Researcher: The target is a bacterial DUF4160 domain-containing protein: MPTVLRVGRFRFYFFSNERQEPPHIHVKAAEDQAKFWLDPLVLAANYGFAARELNEIEQIIVEHQTELLEAWHDYFSQT

The starting binder is an antibody Fv: VH: QVQLVQSGAEVKKPGSSVKVSCKASGYTFTSALVSWVRQAPGQGLEYLGYINPGFGGTNYNEKFKGRVTITADKSTSTAYMELSSLRSEDTAVYYCARSEYNMEEGHWEYVWGQGTMVTVSS VL: DVVMTQSPLSLPVTLGQPASISCRSSQSLLYLGNNNALNWFQQRPGQSPRRLIYKASNRDSGVPDRFSGSGSGTDFTLKISRVEAEDVGVYYCMQDFSRPPTFGQGTKLEIK

A model of the two together, with the target as the first chain:
Amino acid sequence: MPTVLRVGRFRFYFFSNERQEPPHIHVKAAEDQAKFWLDPLVLAANYGFAARELNEIEQIIVEHQTELLEAWHDYFSQT
Amino acid sequence: QVQLVQSGAEVKKPGSSVKVSCKASGYTFTSALVSWVRQAPGQGLEYLGYINPGFGGTNYNEKFKGRVTITADKSTSTAYMELSSLRSEDTAVYYCARSEYNMEEGHWEYVWGQGTMVTVSS
Amino acid sequence: DVVMTQSPLSLPVTLGQPASISCRSSQSLLYLGNNNALNWFQQRPGQSPRRLIYKASNRDSGVPDRFSGSGSGTDFTLKISRVEAEDVGVYYCMQDFSRPPTFGQGTKLEIK
């Protein structure tokens, strides 16, 4: 589970076994986790984050969307 | 179909602990959070925290951090809330609730247990 | 913590007449566009709370259409178009925007 991006308390990462899924990103902060599709940007799963935190996470992903998509394609093209 | 059944009423002395159980049925126990909320007599509702039974993670309201412990037993589909160092102001009805995020509508969904009265009397 | 303030706290109503309950939050509840993380619960005597409204204005499953919610940001209203005897109980607004979730003080609806 390599970390792709860290912003504040949010850790963004991929699972190595999700190659066949559309581009997405997992995010974790302490005990909470979520998944966002990257293209288009849509919440895919939420395991604990409140609405305020989902706003913060969405803003971070928007600011880094190209970087995250490139990291996705680079990660799964090498394996 | 979703049902949360809580343990019976308890009478406790100040300084002791109480452990309330919440047995879940009608859904996959590990697919949703179990939250805990209390209501003192004649008062509003107050959130204590939750557990994610799938991942084992917990989150507590800062007001109760250090006194509340929330656990889950996947083999029995049962969540527990333990409150220690009881005071008279902890007298309340304690509710568990299944909390699940509705991805289509974009909001939290809640299904409540029947409540457990805990009386702390000196 | 987000403070939720309800008014009135006591609401005696004649059967068949409308009722209105106000809820104000100490901060905006807007998220992911125009959604509001504001819920309305009904608690009948001796029962667990039942959600009536989610996202400020959406009726939960099985809730009669005489219940409606409105408002955005910090100011919200629950309306009952024609109060029935079964509507007796305490009504709470609740925010699930920011942790911890918090509730208003409650509005006790009674038939006079």
């Amino acid at each position: 589970m390599p970390t792709v991006l860290r912003v504040g308390r949010f850790r963004f990462y991929f699972f190595s076994n999700e190659r066949q899924e559309p581009p997405h990103i997992h995010v974790k902060a302490a005990e909470d986790q979520a998944k966002f599709w990257l293209d288009p940007l849509v919440l895919a799963a939420n395991y604990g984050f409140a609405a305020r935190e989902l706003n913060e996470i969405e803003q971070i992903i928007v600011e880094h969307q190209t970087e995250l998509l490139e990291a996705w394609h680079d990660y799964f093209s090498q394996t | 179909q979703v049902q949360l059944v809580q343990s019976g009423a308890e009478v406790k002395k100040p300084g002791s602990s109480v452990k309330v159980s919440c047995k879940a049925s009608g859904y996959t126990f590990t697919s949703a959070l179990v939250s805990w909320v209390r209501q003192a007599p004649g008062q509003g509702l107050e959130y204590l925290g939750y557990i994610n039974p799938g991942f084992g993670g917990t989150n507590y309201n800062e007001k109760f951090k250090g006194r509340v412990t929330i656990t889950a037993d996947k083999s029995t589909s049962t969540a527990y809330m333990e409150l220690s160092s009881l005071r008279s102001e902890d007298t309340a009805v304690y509710y568990c609730a299944r909390s699940e995020y509705n991805m289509e509508e974009g909001h939290w969904e809640y299904v409540w247990g029947q409540g457990t009265m805990v009386t702390v009397s000196s | 913590d987000v403070v939720m303030t309800q008014s009135p706290l006591s609401l005696p109503v004649t059967l068949g007449q409308p009722a209105s309950i106000s809820c104000r939050s100490s901060q905006s509840l807007l998220y992911l566009g125009n959604n509001n993380a504001l819920n309305w619960f009904q608690q009948r005597p001796g029962q667990s709370p039942r959600r009536l409204i989610y996202k400020a204005s959406n009726r939960d499953s099985g809730v009669p259409d005489r219940f409606s919610g409105s408002g955005s940001g910090t100011d919200f209203t629950l309306k009952i178009s024609r109060v029935e005897a079964e509507d007796v109980g305490v009504y709470y607004c609740m925010q699930d925007f920011s942790r911890p979730p918090t509730f208003g003080q409650g509005t006790k609806l009674e038939i006079k």

Where do they meet?

Modeller: All the structures and binding effects here are computed predictions rather than measurements. Numbering runs sequentially along each chain; H: and L: mark the antibody's heavy and light chains, and target residues have no prefix.

The heavy chain meets the target's strands around D32 and L43 to Y47. The light chain covers the helix from A51 to E58, and both approach the loop at G48 to A50.

Researcher: What happens with H:N52→F, H:Y101→F, L:L30→T and L:D96→R?

Modeller: Predicted binding is reduced. H:F52 settles against Y47, L:R96 gains a backbone hydrogen bond with A51, and L:T30 retains the backbone bond to N55. However, H:Y101 lies against L43, N46 and L54, whereas phenylalanine only grazes N46. Neighbouring residues also lose contact with A44, A45 and G48, so the losses probably outweigh the gains.

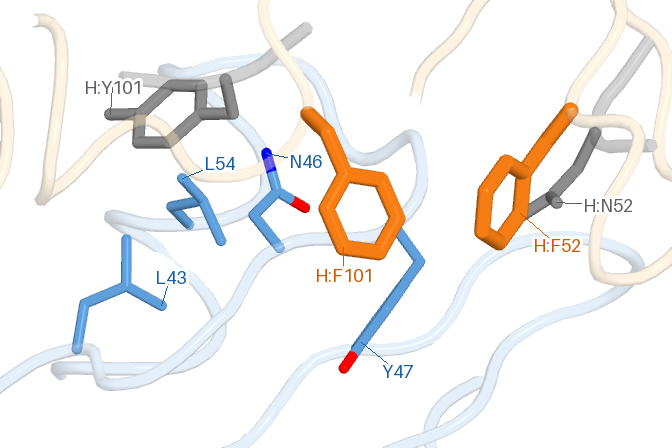
H:Y101→F and H:N52→F, with old side chains gray, new ones orange, and target residues L43, N46, Y47 and L54 blue. Throughout, dashed lines are the polar contacts of just the one model drawn; the discussion ignores those that don't recur across predictions.

Researcher: And H:Y50→S with H:N59→H?

Modeller: Predicted binding is essentially unchanged. The hydrogen bond from H:Y50 to D32 disappears, as does the faint contact of H:N59 with E31, suggesting that neither is essential here. The starting sequence remains the best design so far.

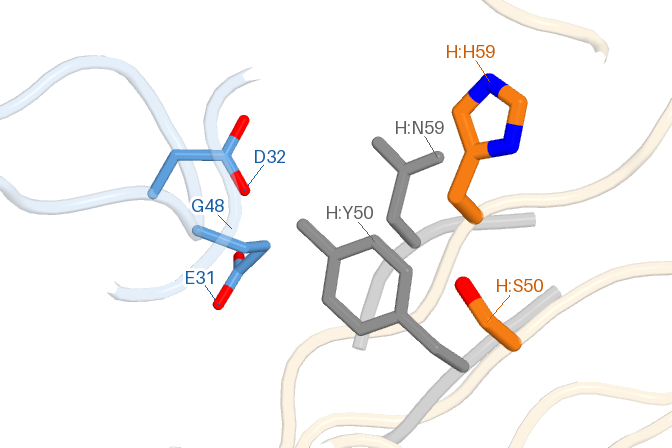
H:Y50→S and H:N59→H near target E31, D32 and G48.

Researcher: What about H:L33→N, L:L30→W, L:Y31→F and L:F97→T?

Modeller: This step is expected to reduce affinity sharply. Beforehand, L:Y31 rests on A51, L:F97 on A51 and R52, and the L:L30 backbone bonds to N55, while H:L33 just brushes G48. The hold on the helix may be disturbed, but the variant has no reliable placement to show how.

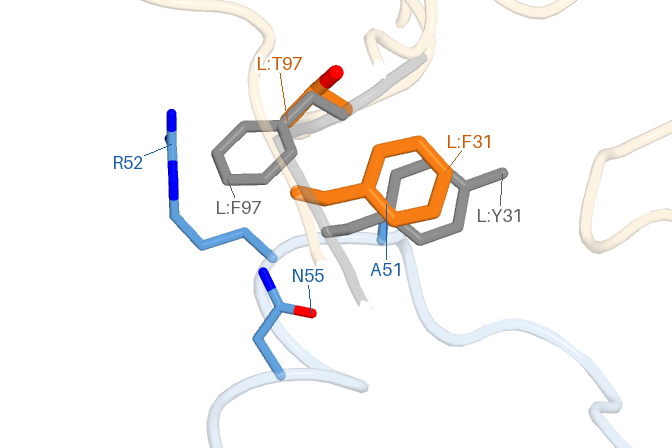
L:F97→T and L:Y31→F beside target A51, R52 and N55.

Researcher: How do H:Y50→V, H:M103→I, L:L30→F and L:A37→K fare?

Modeller: The modelled interaction gets much weaker, and the new contacts are uncertain. Branched isoleucine may fit L43, A44 and A45 less well than flexible methionine, and lysine puts a long, charged side chain where a small alanine sits near A51. No single substitution can be blamed.

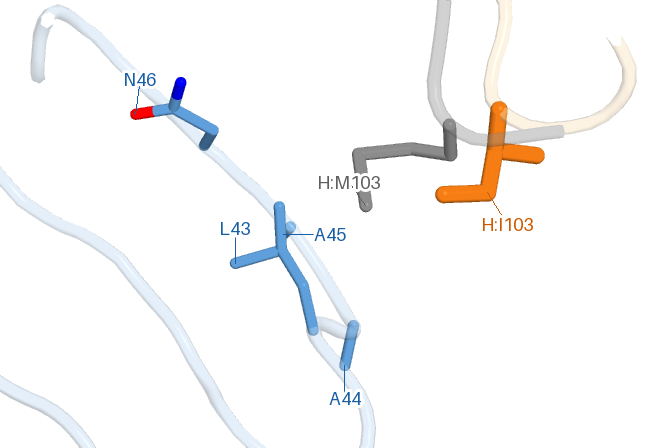
H:M103→I, overlaid on the earlier design's pose, with target L43 to N46.

Researcher: What do H:M103→Y and H:W108→S do?

Modeller: Together they are predicted to boost binding. H:Y103 keeps methionine's packing on L43, A44 and A45 and adds a backbone hydrogen bond with A44. H:S108 gives up tryptophan's contact with G48, while H:Y50 now lies against that glycine and bonds to its backbone. Removing bulk may let the heavy chain seat better, though the two effects cannot be separated. Both substitutions carry forward.

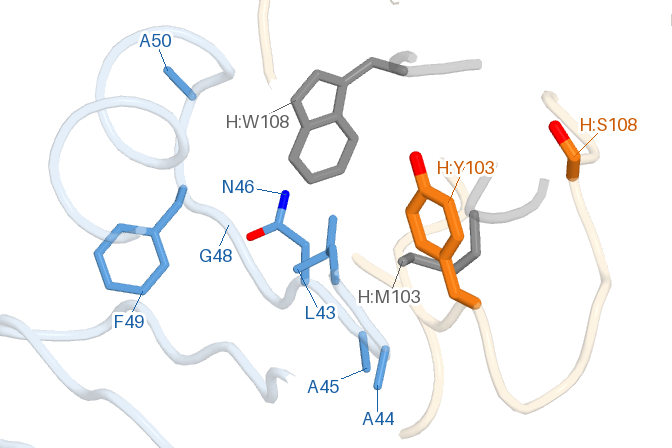
H:M103→Y and H:W108→S with target L43 to N46 and G48 to A50.

Researcher: From there, what about H:Y101→F with L:Y31→D?

Modeller: Predicted binding is greatly reduced, with no dependable structure for the complex. In the best design so far, H:Y101 pairs with the N46 backbone and L:Y31 covers A51 and L54. Aspartate plausibly suits that nonpolar patch poorly, since burying a charge is costly, but the heavy-chain change may contribute too.

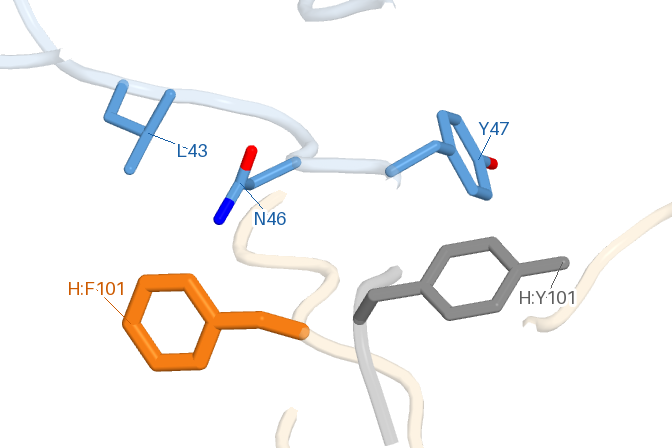
H:Y101→F near target L43, N46 and Y47.

Researcher: And H:L33→I, H:E104→D, L:Y31→N and L:S98→D?

Modeller: These are predicted to diminish binding severely. Asparagine removes the ring over A51 and L54, and aspartate shortens H:E104, which rests on W37. The other two positions start with only marginal contacts. Lost packing is a possible cause, although the variant's position on the target is unresolved.

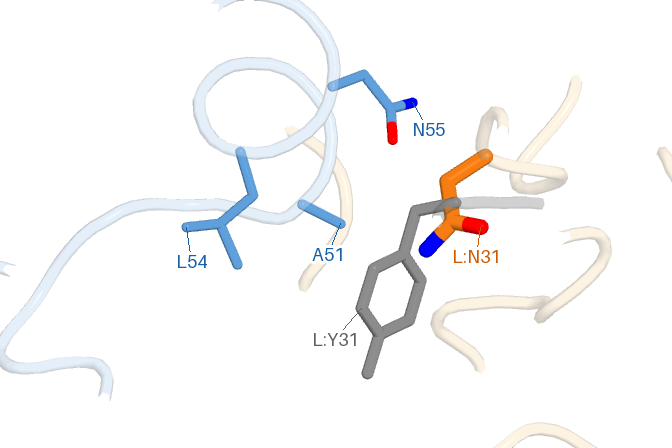
L:Y31→N beside target A51, L54 and N55.

Researcher: What follows from H:Y101→F, H:Y103→F, L:Y31→V and L:S98→A?

Modeller: The modelled interaction gets far weaker, again without a trustworthy arrangement. Valine is nonpolar but may be too short to span A51 and L54 as tyrosine does. The heavy-chain tyrosines along L43 to N46 also lose their hydroxyls, so the cause stays open.

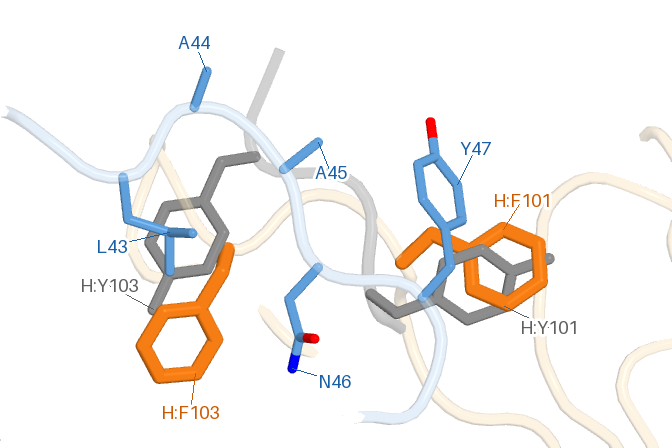
H:Y103→F and H:Y101→F, overlaid on the earlier design's pose, with target L43 to Y47.

Researcher: How about H:F55→E and H:Y101→L?

Modeller: Predicted binding stays about level. H:E55 exchanges packing on Q33 for a hydrogen bond to it and a salt bridge with K28. Meanwhile, H:L101 loses the backbone bond with N46, H:Y50 lets go of G48, and H:Y103 leaves L43. Gains and losses may cancel, and neither substitution is kept.

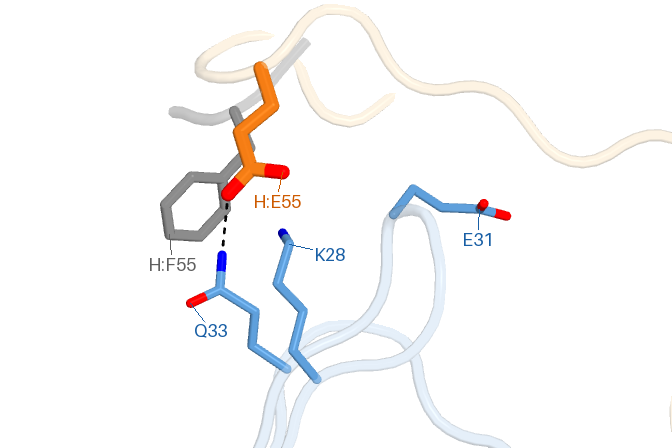
H:F55→E with target K28, E31 and Q33.

Researcher: What about H:F55→E with H:Y101→V, H:N102→Y and L:Y31→F?

Modeller: This combination is expected to enhance affinity. H:E55 again pairs with K28, and H:V101 shifts from N46 to Y47. Where H:N102 only skims A45, H:Y102 covers L43 and A45 and takes over the backbone bond with N46. That handover may explain the difference from the previous step.

L:F31 preserves the contacts with A51 and L54. Elsewhere, H:Y50 trades packing on G48 for E31, and L:D96 gains a backbone bond with A51. All four substitutions enter the best design so far.

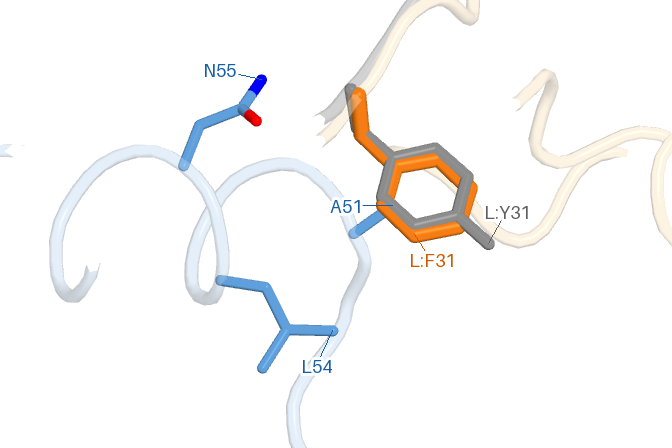
L:Y31→F beside target A51, L54 and N55.

Researcher: What happens with L:F97→I and L:S98→R?

Modeller: Predicted binding is drastically reduced. L:F97 lies against A51 and R52 and bonds to their backbones, while L:S98 scarcely reaches R52. Isoleucine may not reproduce the ring's fit, and arginine may repel R52, but the variant cannot be placed well enough to tell.

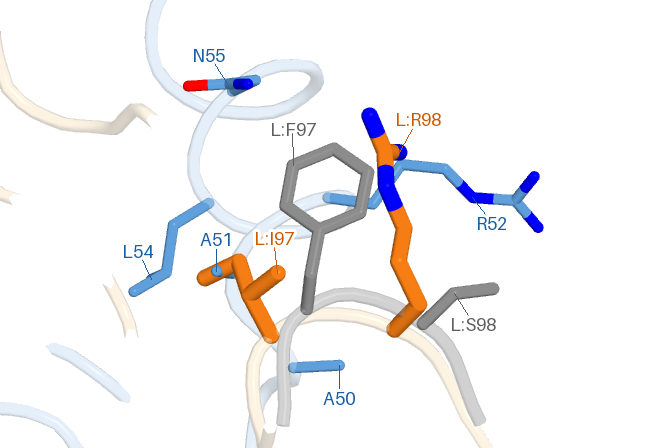
L:F97→I and L:S98→R, overlaid on the earlier design's pose, with target A50, A51, R52, L54 and N55.

Researcher: And H:E55→D, H:V101→F, H:Y102→L and L:L32→F?

Modeller: They are expected to reduce affinity greatly. The shorter H:D55 loses the K28 salt bridge, and H:L102 keeps the N46 bond but not the packing on L43 and A45. L:F32 retains leucine's contacts, including F36, L43 and L54, yet L:L30 loses N55 and L:F31 loses L54, perhaps through crowding. Added contact from H:F101 to N46, and hydrogen bonds from L:Q27 and L:S98 to R52, apparently cannot compensate.

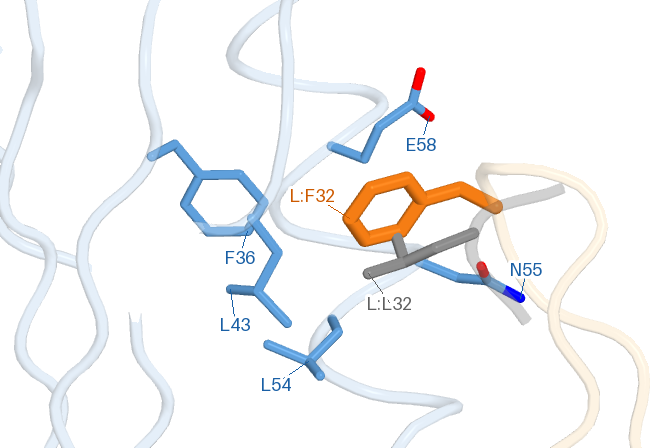
L:L32→F among target F36, L43, L54, N55 and E58.

Researcher: How do H:E55→S and H:V101→Y compare with the best design so far?

Modeller: The modelled interaction gets weaker. Serine cannot form the K28 salt bridge, and H:Y101 rests on N46 instead of Y47. Also lost are H:Y50's packing on E31, H:Y102's on A45, and H:E104's hydrogen bond to W37. The missing charge pair is a plausible contributor.

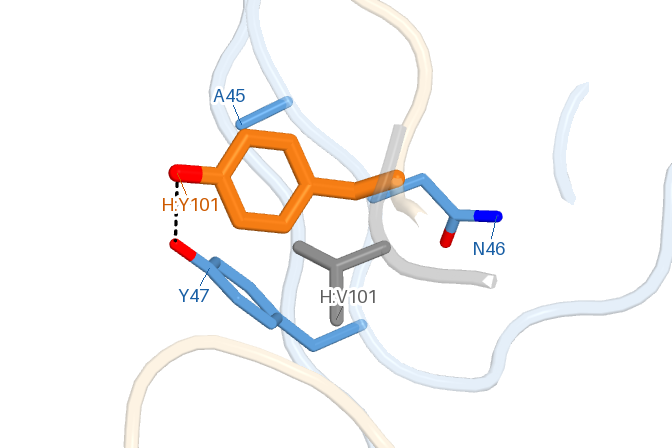
H:V101→Y near target A45, N46 and Y47.

Researcher: What about L:R99→K with L:P101→Y?

Modeller: Predicted binding is improved. Lysine preserves arginine's salt bridges with D32 and E53 and its hydrogen bond to the G48 backbone, and also leans on A50. L:Y101 reaches A50 too, whereas proline makes no lasting contact. Covering this small nonpolar residue while keeping the charge pairs probably helps. Both substitutions are retained.

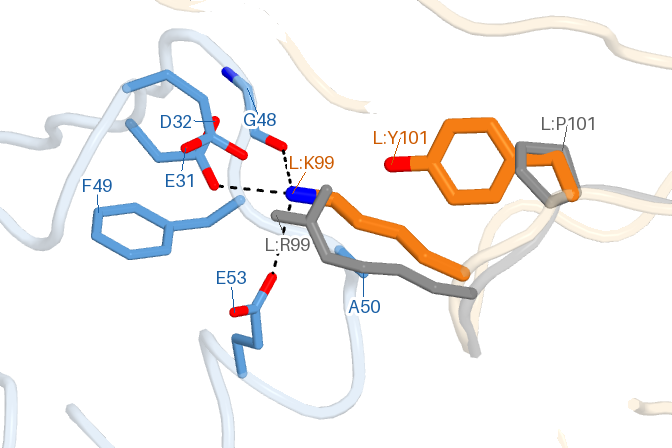
L:R99→K and L:P101→Y with target D32, G48, A50 and E53.

Researcher: And H:V101→T with L:S98→Y?

Modeller: Expected affinity hardly moves. Threonine, similar in shape to valine, keeps the contact with Y47. L:Y98 lies against R52, which serine only brushes, but this brings no evident net benefit. The pair is not carried forward.

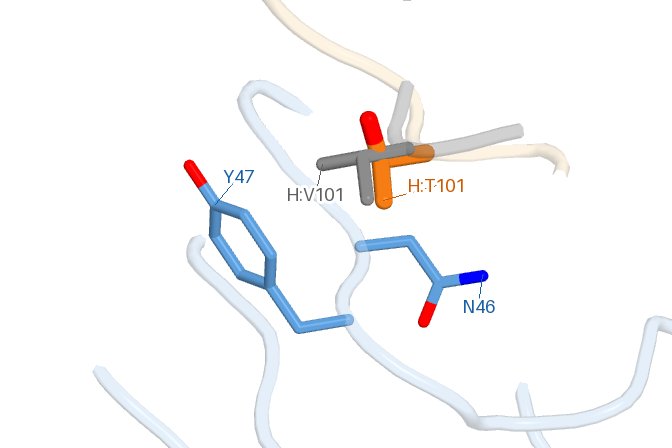
H:V101→T beside target N46 and Y47.

Researcher: What do H:V101→Y and L:F31→Y do?

Modeller: They leave predicted binding about the same, and neither is adopted. H:Y101 still meets Y47, and L:Y31 still covers A51 and L54. Tolerance of H:Y101 here suggests that H:E55→S matters more in their earlier pairing, although the surrounding sequence differs.

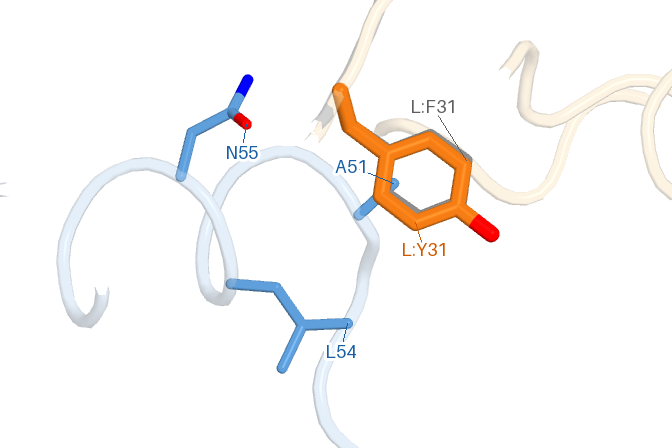
L:F31→Y beside target A51, L54 and N55.

Researcher: Which design is best overall?

Modeller: It combines H:F55→E, H:Y101→V, H:N102→Y, H:M103→Y, H:W108→S, L:Y31→F, L:R99→K and L:P101→Y. Its predicted binding is greatly improved over the start, and its interface is modelled with confidence.

Its sequence is: VH: QVQLVQSGAEVKKPGSSVKVSCKASGYTFTSALVSWVRQAPGQGLEYLGYINPGEGGTNYNEKFKGRVTITADKSTSTAYMELSSLRSEDTAVYYCARSEVYYEEGHSEYVWGQGTMVTVSS VL: DVVMTQSPLSLPVTLGQPASISCRSSQSLLFLGNNNALNWFQQRPGQSPRRLIYKASNRDSGVPDRFSGSGSGTDFTLKISRVEAEDVGVYYCMQDFSKPYTFGQGTKLEIK

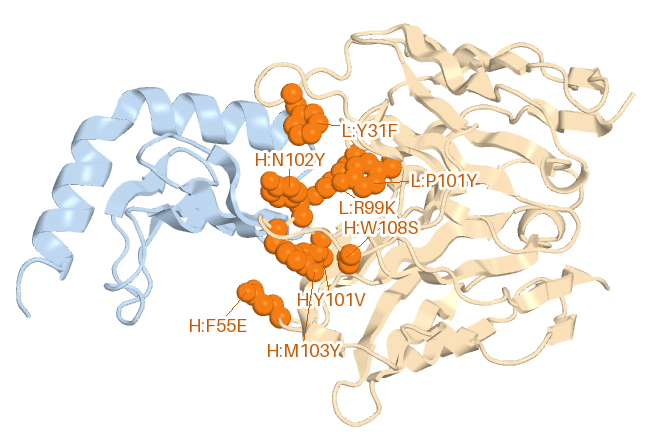
The whole final complex, with the target pale blue, the binder pale orange, and side chains that differ from the start as orange spheres.

Researcher: What does this target want from a binder?

Modeller: Substitutions always come in groups here, so individual preferences are inferred. On the helix, the predictions favor phenylalanine or tyrosine at L:31 over A51 and L54, L:F97 against A51 and R52, and leucines at L:30 and L:32, whose backbones bond to N55.

Along the strand from L43 to Y47, they favor aromatic packing with backbone pairing. H:Y102 covers L43 to A45 and bonds with N46, while H:E104 bonds with A44 and W37. Together they take over the contacts that H:Y103 makes earlier. H:101 accommodates valine, threonine or tyrosine against Y47.

They also favor complementary charges, with glutamate at H:55 reaching K28 and a positive residue at L:99 between D32 and E53, plus cover for A50 from L:K99 and L:Y101.

The changes to avoid are those recurring in variants with weaker predicted binding: removing the ring at L:31 or L:97, replacing L:L30, shortening H:E55, and placing phenylalanine at H:101.